The binder covered a patch of strands and loops on a Flavobacteriaceae phosphoribosylpyrophosphate synthetase, where charged side chains lay among exposed backbone and small hydrophobic surfaces.

Target sequence, possibly a single domain: MILSSHKTILEDIQIAKENGFAVDFLFKDNIIYDRATNKGYTKNDCVLVEYCRYEGLNDPSDVSILFLIACDDGIKGCLSNNYGIYADIDLMQFALSLRSQYQESS

The starting antibody Fv: VH: EVQLVQSGAEVKKPGASVKVSCKASGYTFTDYKIHWVRQAPGQGLEWIGGIVPGSGSTIYRRKFQGRVTMTADTSTSTVYMELSSLRSEDTAVYYCARRVRGYLDYWGQGTLVTVSS VL: DVQVTQSPSSLSASVGDRVTITCRSSQSLLFLGRWNRLSWYLHKPGKAPQLLIYEASNRASGVPDRFSGSGSGTDFTLTISSLQPEDFATYYCMQSLSDPLTFGQGTKVEIK

A model of the two together, with the target as the first chain:
């Protein structure tokens, strides 16, 4: 487990990068993209490794979520979203529909 | 039901190009990569490359780099593979296949491309 | 590049025989320490290849239970417990841990 809800999302993004999740993913039209290369990945190319929710320091309704994702070509990265009324619902559905590394341990 | 339907057989002369189509149906086209595999007479299966239809991102086997171009048209759910500067050793059956989690679960019927003088 | 090598290259068998085919990889095919990126295909002349086994041991939909896959890491086996007339074909393993995707050279199963 790399992420902790007791940290800020920015702290955990930095920790994730230090642990090999160095790609910044962007989401558009049911595809995530490596921001640096514009290489695209479908939901069937990726595994959800870990995720965590974060509350805003001054506004508890300002919730963010960070997803750690590993793709078929071996790259790993971060995908973030607002949670609650400002959530990108398609992004949330994309990320939560991925095969999960942790859900198969039971 | 998932189907991949390919264009018909082609006969080409050396130096020409061929463009094979692969029309997908029965699933969300942009959720899956399409890969191309060929088999020359008397040979095994050889991977050519693949495309992510929604983004147009491609990957090609090194030996085909510079001669192969893959494109997708999301409005028709169709992928194209164009192979240029054809040689007699490019004579093969060309297959498109849907990739999921590192395996190829549905295959097109194949397109015979014959390169002869 | 990751290489996979099948054994044998061909075999002759009778209906009802147990058949085993091996596939060895030049490096481990475990993805994220959990999923073997190894799949098996059946191919008959004039037909498209057909997925039999994915992730080393899972049967694809519609594949009869006489087909089974086993192994992990570098060594994998396809077993046909009781060969049927429709099983005379060429079988391929494929690794998908890294690009380029690579197939074994094939194993032709012929009627004795």
């Amino acid at each position: 487990m790399i992420l902790s809800s007791h940290k800020t999302i920015l702290e955990d993004i930095q920790i994730a990068k230090e642990n090999g999740f160095a790609v910044d993913f962007l989401f558009k039209d049911n595809i995530i993209y490596d921001r640096a290369t514009n290489k695209g990945y479908t939901k069937n190319d990726c595994v959800l490794v870990e995720y965590c929710r974060y509350e805003g320091l001054n506004d508890p309704s300002d919730v963010s979520i960070l997803f750690l994702i590993a793709c078929d070509d071996g790259i790993k990265g971060c995908l973030s979203n607002n949670y609650g009324i400002y959530a990108d619902i398609d992004l949330m559905q994309f990320a939560l529909s991925l095969r999960s590394q942790y859900q198969e341990s039971s | 039901e998932v189907q991949l339907v390919q264009s018909g057989a082609e006969v080409k002369k050396p130096g020409a190009s061929v463009k094979v189509s692969c029309k997908a149906s029965g699933y969300t086209f942009t959720d899956y990569k399409i890969h191309w595999v060929r088999q020359a007479p008397g040979q095994g299966l050889e991977w050519i490359g693949g495309i992510v239809p929604g983004s147009g991102s491609t990957i090609y086997r090194r030996k085909f780099q510079g001669r192969v171009t893959m494109t997708a048209d999301t409005s028709t759910s169709t992928v194209y593979m164009e192979l240029s500067s054809l040689r007699s050793e490019d004579t093969a059956v060309y297959y498109c296949a849907r990739r999921v989690r590192g395996y190829l679960d549905y295959w097109g019927q194949g397109t015979l491309v014959t390169v002869s003088s | 590049d990751v290489q996979v090598t099948q054994s044998p290259s061909s075999l002759s068998a009778s209906v009802g025989d147990r058949v085993t085919i091996t596939c060895r990889s030049s490096q481990s095919l475990l993805f994220l320490g959990r999923w073997n990126r190894l799949s098996w295909y059946l191919h008959k002349p004039g037909k498209a290849p057909q997925l039999l086994i994915y992730e080393a041991s899972n049967r694809a939909s519609g594949v009869p239970d006489r087909f089974s896959g086993s192994g992990s890491g570098t060594d994998f086996t396809l077993t046909i417990s009781s060969l049927q007339p429709e099983d005379f074909a060429t079988y391929y393993c494929m690794q998908s841990l890294s690009d380029p995707l690579t197939f074994g050279q094939g194993t032709k199963v012929e009627i004795k």

Heavy chain (HC) and light chain (LC) residues were numbered sequentially along each chain. All structures and effects on binding described here came from computational prediction, not from laboratory measurement.

## Trial 1: HC Lys33Gln

HC Lys33, in the first heavy-chain loop, formed a salt bridge with target Asp45. With glutamine there, the design greatly outperformed the start in silico and became the parent. Gln33 hydrogen-bonded to Asp45, while HC Arg99 lost its salt bridge to target Asp72. Glutamine may have fitted better, though the contacts did not explain so large a gain.

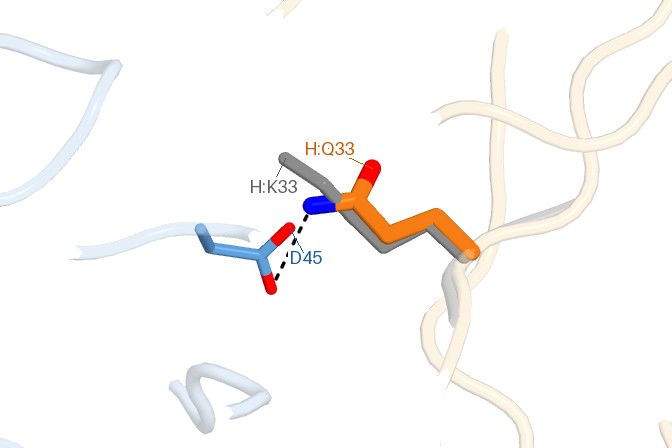
HC Lys33Gln beside target Asp45, with the old side chain gray, the new one orange and the target blue. These views use one predicted model apiece and draw its polar contacts as dashes; a bond that most other predictions lack is treated as absent in the text.

## Trial 2: LC Arg37Asp

LC Arg37, in the first light-chain loop, paired with target Asp72. Reversing its charge was expected to hurt badly. No reliable pose emerged, plausibly because the swap turned attraction into repulsion.

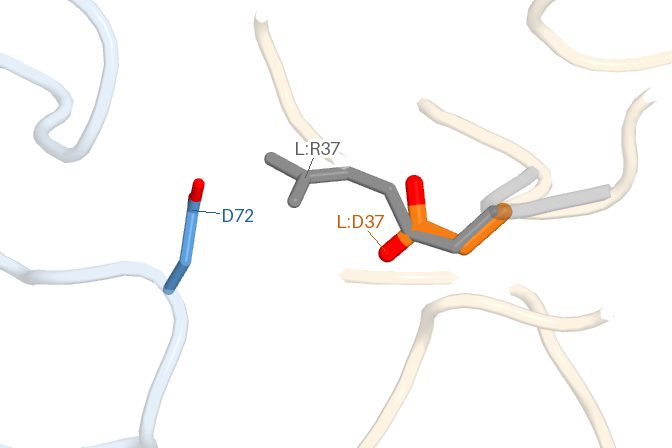
LC Arg37Asp near target Asp72, with the variant overlaid on the parent's pose.

## Trial 3: LC Glu55Trp

From the second light-chain loop, LC Glu55 made a salt bridge to target Arg99. Tryptophan underperformed the parent by a wide margin in silico. The binder could not be placed with confidence; lost charge pairing and added bulk were both possible causes.

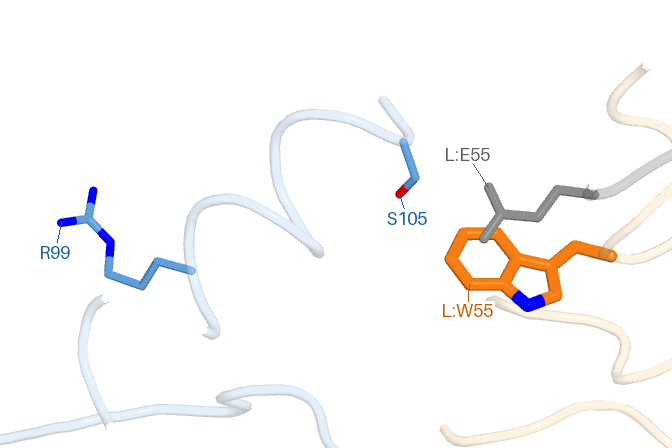
LC Glu55Trp with target Arg99 and Ser105.

## Trial 4: HC Ser57Pro

HC Ser57, in the second heavy-chain loop, hydrogen-bonded to the backbone of target Gly40. In silico, proline underperformed severely. It rested against target Tyr33, Lys39 and Gly40, and LC Asp99 gained a salt bridge to that lysine. These additions apparently could not offset losing the hydroxyl or constraining the loop.

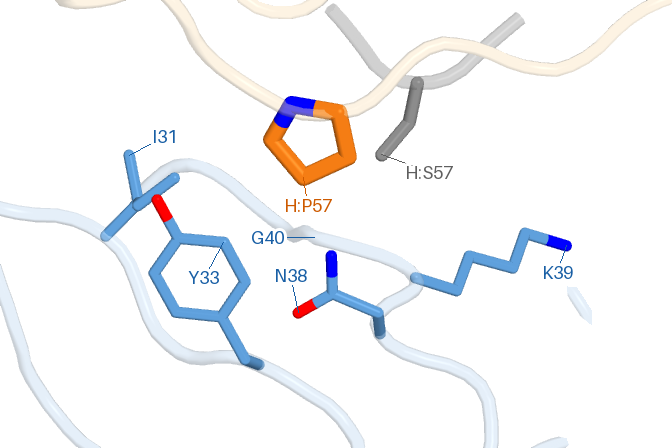
HC Ser57Pro with target Tyr33, Lys39 and Gly40.

## Trial 5: HC Ser55Ala

Nearby, HC Ser55 lay against target Tyr33. The swap to alanine was expected to help, and it was carried forward. Ala55 touched target Ile31 as well as Tyr33, suggesting that this hydrophobic surface preferred a nonpolar neighbor.

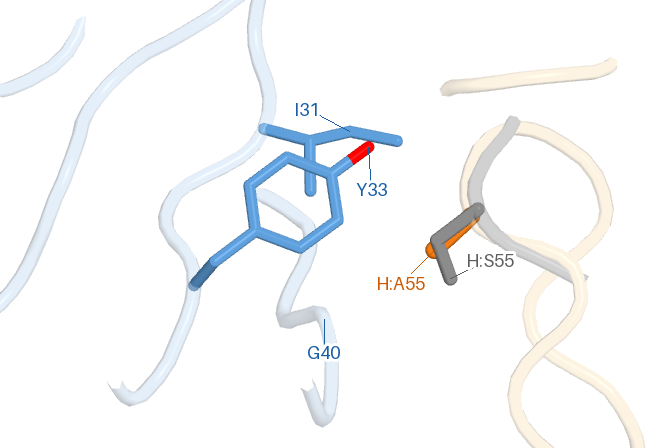
HC Ser55Ala with target Ile31, Tyr33 and Gly40.

## Trial 6: HC Gln33Arg

The parent's HC Gln33 held target Asp45 through a hydrogen bond. Arginine performed about equally in silico, so glutamine stayed. Arg33 formed salt bridges with target Asp45 and Asp72, perhaps just repaying the cost of stripping water from the charges. Positive charge alone was therefore unlikely to have been lysine's drawback.

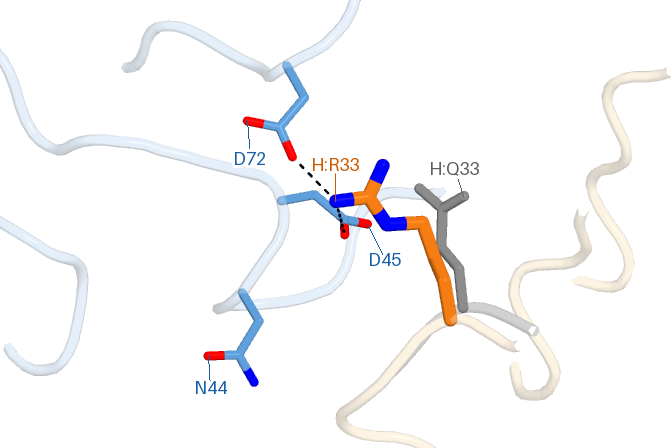
HC Gln33Arg with target Asp45 and Asp72.

## Trial 7: HC Asp31Asn/LC Leu32Thr

HC Asp31 paired with target Lys43, while LC Leu32 nestled against target Val47 and Ala70. Together, the swaps were expected to hurt considerably. Backbone hydrogen bonds survived at both positions, but the salt bridge and leucine's packing disappeared, even though LC Phe31 took up contact with Val47 and Ala70. Either loss could have been responsible.

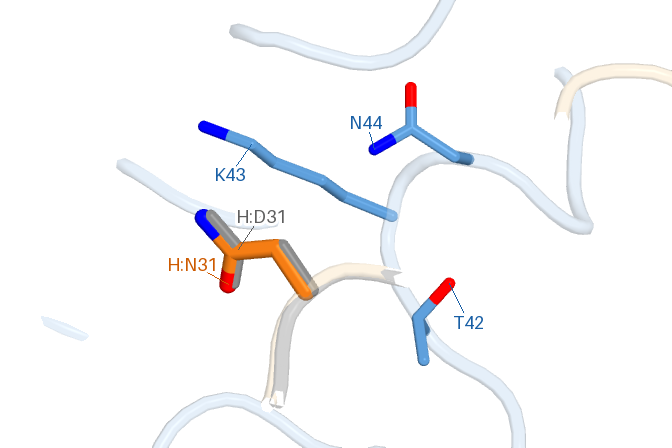
HC Asp31Asn with target Thr42, Lys43 and Asn44.

## Trial 8: HC Gly54Tyr/LC Phe31Ile

HC Gly54 only grazed target Ile31 and Tyr33, and LC Phe31 lightly brushed target Val47, Cys71 and Asp72. The variant markedly underperformed in silico. Its pose was uncertain, leaving no dependable contacts to show which swap mattered.

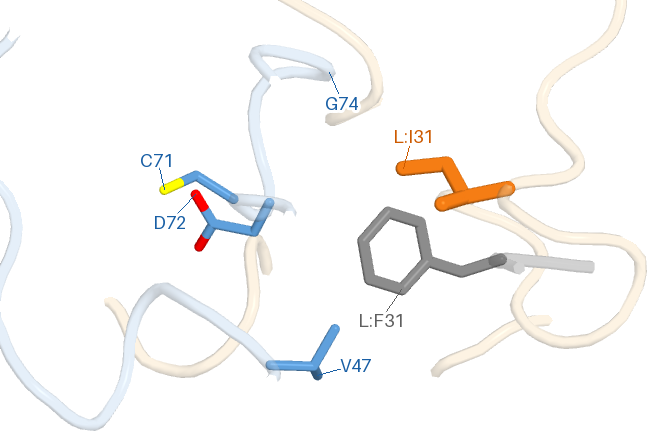
LC Phe31Ile with target Val47, Cys71 and Asp72.

## Trial 9: LC Arg34Asn

LC Arg34 hydrogen-bonded to the backbone of target Gln101 and leaned on target Glu104. Asparagine was expected neither to help nor to hurt, and was not kept. It scarcely reached Gln101, so arginine's contacts probably contributed little.

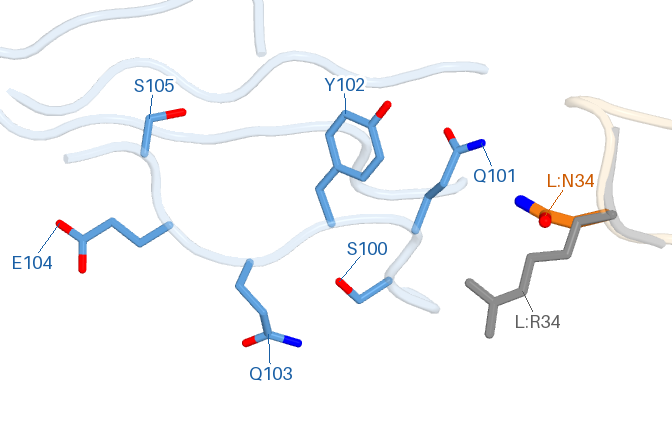
LC Arg34Asn with target Gln101 and Glu104.

## Trial 10: HC Gln33Arg/LC Arg34Lys

HC Gln33 engaged target Asp45, and LC Arg34 met target Gln101 and Glu104. Swapping both left the design level with the parent in silico, and the parent stood. Arg33 bridged to target Asp45 and Asp72, while Lys34 kept the Gln101 bond and paired with Glu104. Extra salt bridges again brought no predicted benefit, possibly because water competed for these charges.

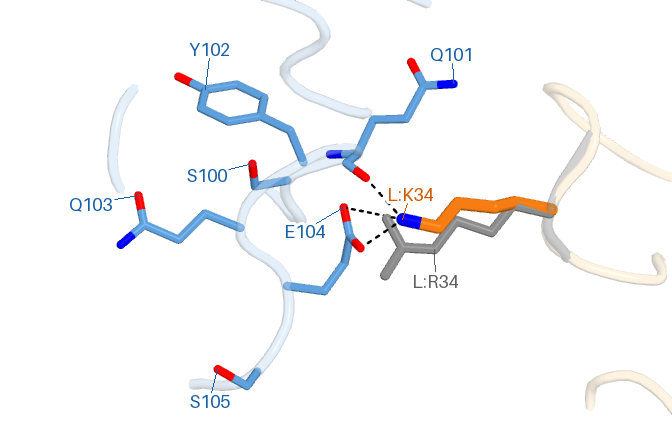
LC Arg34Lys with target Gln101 and Glu104.

## Trial 11: HC Val52His

HC Val52, in the second heavy-chain loop, sat against target Gly40. Histidine underperformed heavily in silico. It touched target Thr42 and hydrogen-bonded to target Asp45, but HC Asp31 lost its salt bridge, HC Gln33 its packing against Asp45, and HC Ala55 its contact with target Tyr33. The larger ring seemed to unsettle its neighbors.

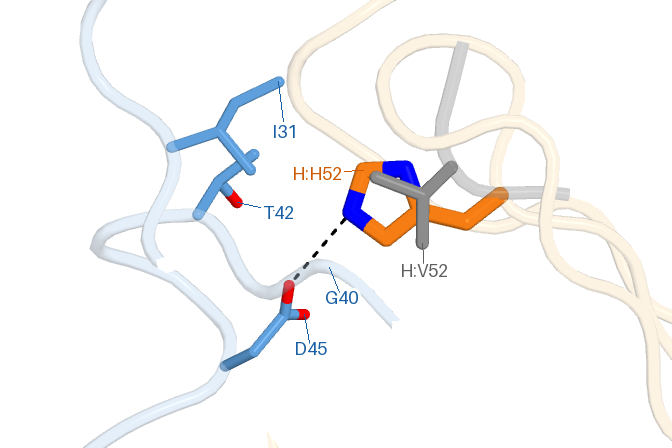
HC Val52His with target Gly40, Thr42 and Asp45.

## Trial 12: HC Val52Thr/HC Arg101His

HC Val52 covered target Gly40. HC Arg101, in the third heavy-chain loop, bonded backbone to backbone with target Asn44 and lay against the like-charged target Arg99. This pair of swaps outperformed the parent in silico and was adopted.

Thr52, similar in size to valine, kept the packing and added a hydrogen bond to Gly40's backbone. His101 retained its backbone bond and touched Asn44 and Arg99 without the charge conflict, while the backbone of HC Gly102 gained a bond to target Asp72. Both swaps made chemical sense, but neither was tested alone.

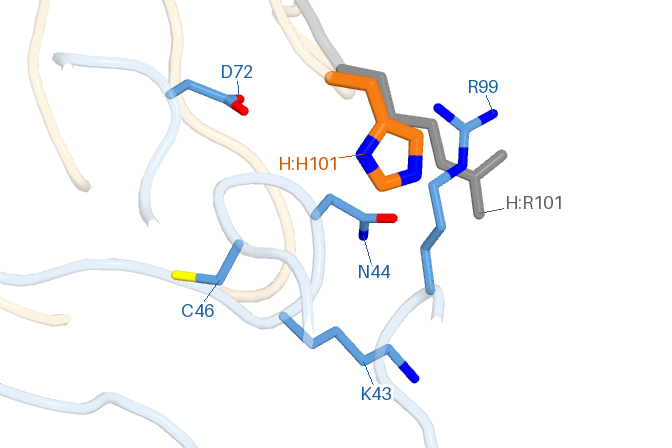
HC Arg101His with target Asn44, Asp72 and Arg99.

## Trial 13: HC Val100Ile

HC Val100 rested on target Asn44. Isoleucine made no appreciable difference in silico, and valine remained. The contact was unchanged, so the extra carbon apparently found nothing useful to cover.

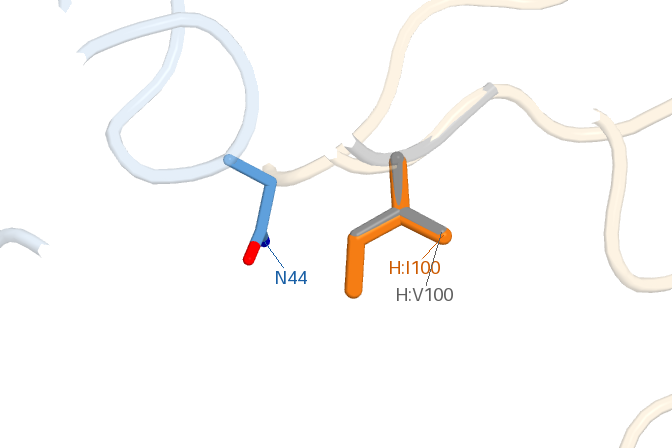
HC Val100Ile with target Asn44.

## Trial 14: LC Phe31Ile

In the current parent, LC Phe31 contacted target Ala70. On its own, isoleucine was expected to hurt greatly. The binder adopted a different pose, with the new side chain against target Ile31 and Gly40. The aromatic ring may have helped orient the binder, and its loss might also have sufficed to explain trial 8.

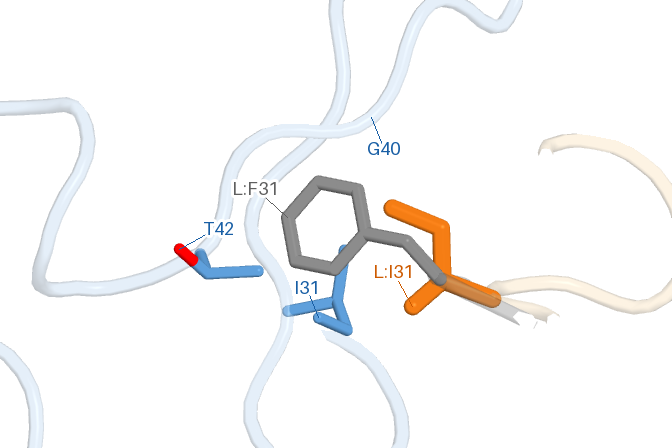
LC Phe31Ile with target Ile31, Gly40 and Thr42, with the parent overlaid on the new pose.

## Trial 15: HC Ala55Phe

HC Ala55 touched target Ile31 and Tyr33. Phenylalanine roughly matched the parent in silico and was not retained. It kept those contacts and also reached target Asn38, Lys39 and Gly40, suggesting room for bulk but no need for it.

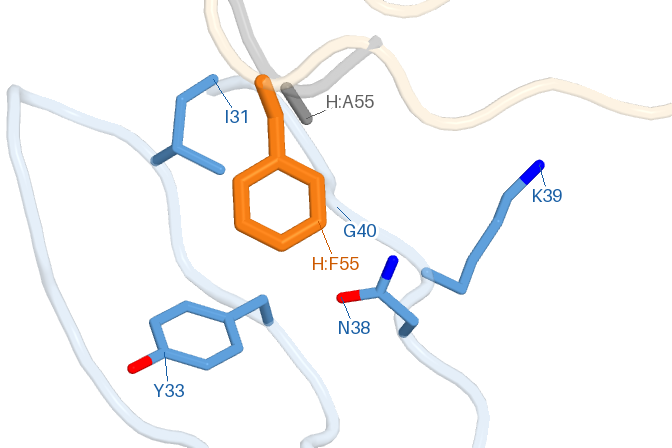
HC Ala55Phe with target Ile31, Tyr33, Asn38, Lys39 and Gly40.

## Trial 16: HC Gly54Arg/HC Ile59Leu

HC Gly54 skimmed target Ile31 and Tyr33, and HC Ile59 hardly met target Lys39. The swaps were expected to leave binding about the same, and neither was kept. Arg54 contacted target Ile31 and bonded to the backbone of target Asp29, while Leu59 stayed peripheral. HC Ala55 lost its Ile31 contact, so gains and losses may have canceled.

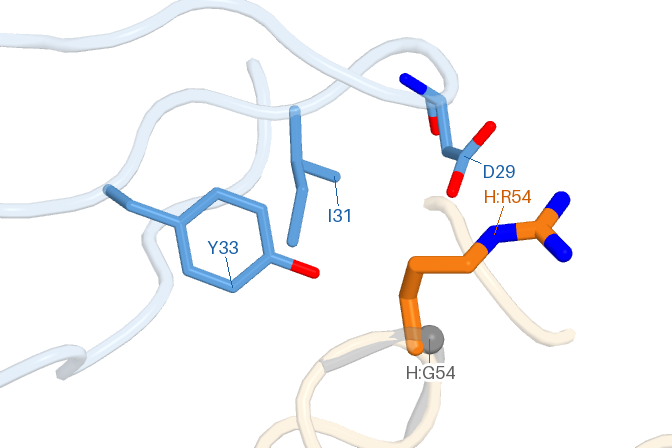
HC Gly54Arg with target Asp29, Ile31 and Tyr33.

## The resulting design

The best design came from trial 12 and far outperformed the start in silico. It carried HC Lys33Gln/Val52Thr/Ser55Ala/Arg101His with an unchanged LC, and its interface was predicted with confidence.

Final sequences: VH: EVQLVQSGAEVKKPGASVKVSCKASGYTFTDYQIHWVRQAPGQGLEWIGGITPGAGSTIYRRKFQGRVTMTADTSTSTVYMELSSLRSEDTAVYYCARRVHGYLDYWGQGTLVTVSS VL: DVQVTQSPSSLSASVGDRVTITCRSSQSLLFLGRWNRLSWYLHKPGKAPQLLIYEASNRASGVPDRFSGSGSGTDFTLTISSLQPEDFATYYCMQSLSDPLTFGQGTKVEIK

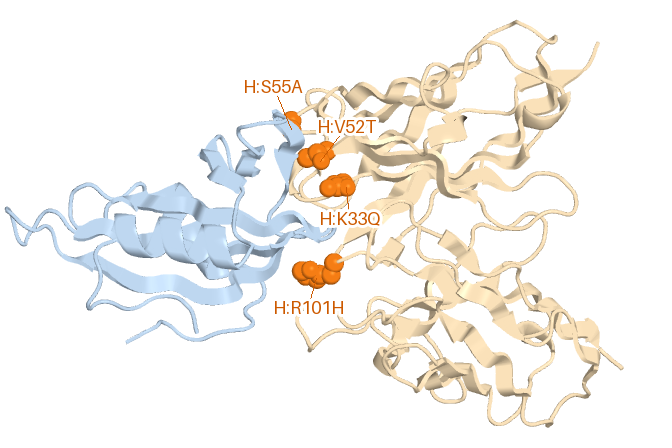
The final complex, with the target pale blue, the binder pale orange and the changed side chains as orange spheres.

On the HC, the predictions favored glutamine or arginine over lysine at 33, facing target Asp45, and serine at 57 for the backbone of target Gly40. Position 55 preferred a nonpolar side chain, with alanine sufficient. Compact, polar Thr52 and His101 were favored as a pair.

On the LC, they favored keeping Arg37 opposite target Asp72, Glu55 opposite target Arg99, and aromatic Phe31. LC Leu32 and HC Asp31 were supported only jointly, and LC Trp35 covered target Val47, Arg99 and Gln101 but was never varied.

The changes to avoid, by these predictions, were breaking those LC charge pairs, proline at HC 57, bulky histidine at HC 52 and isoleucine at LC 31. Simply adding salt bridges or contact surface brought no expected gain.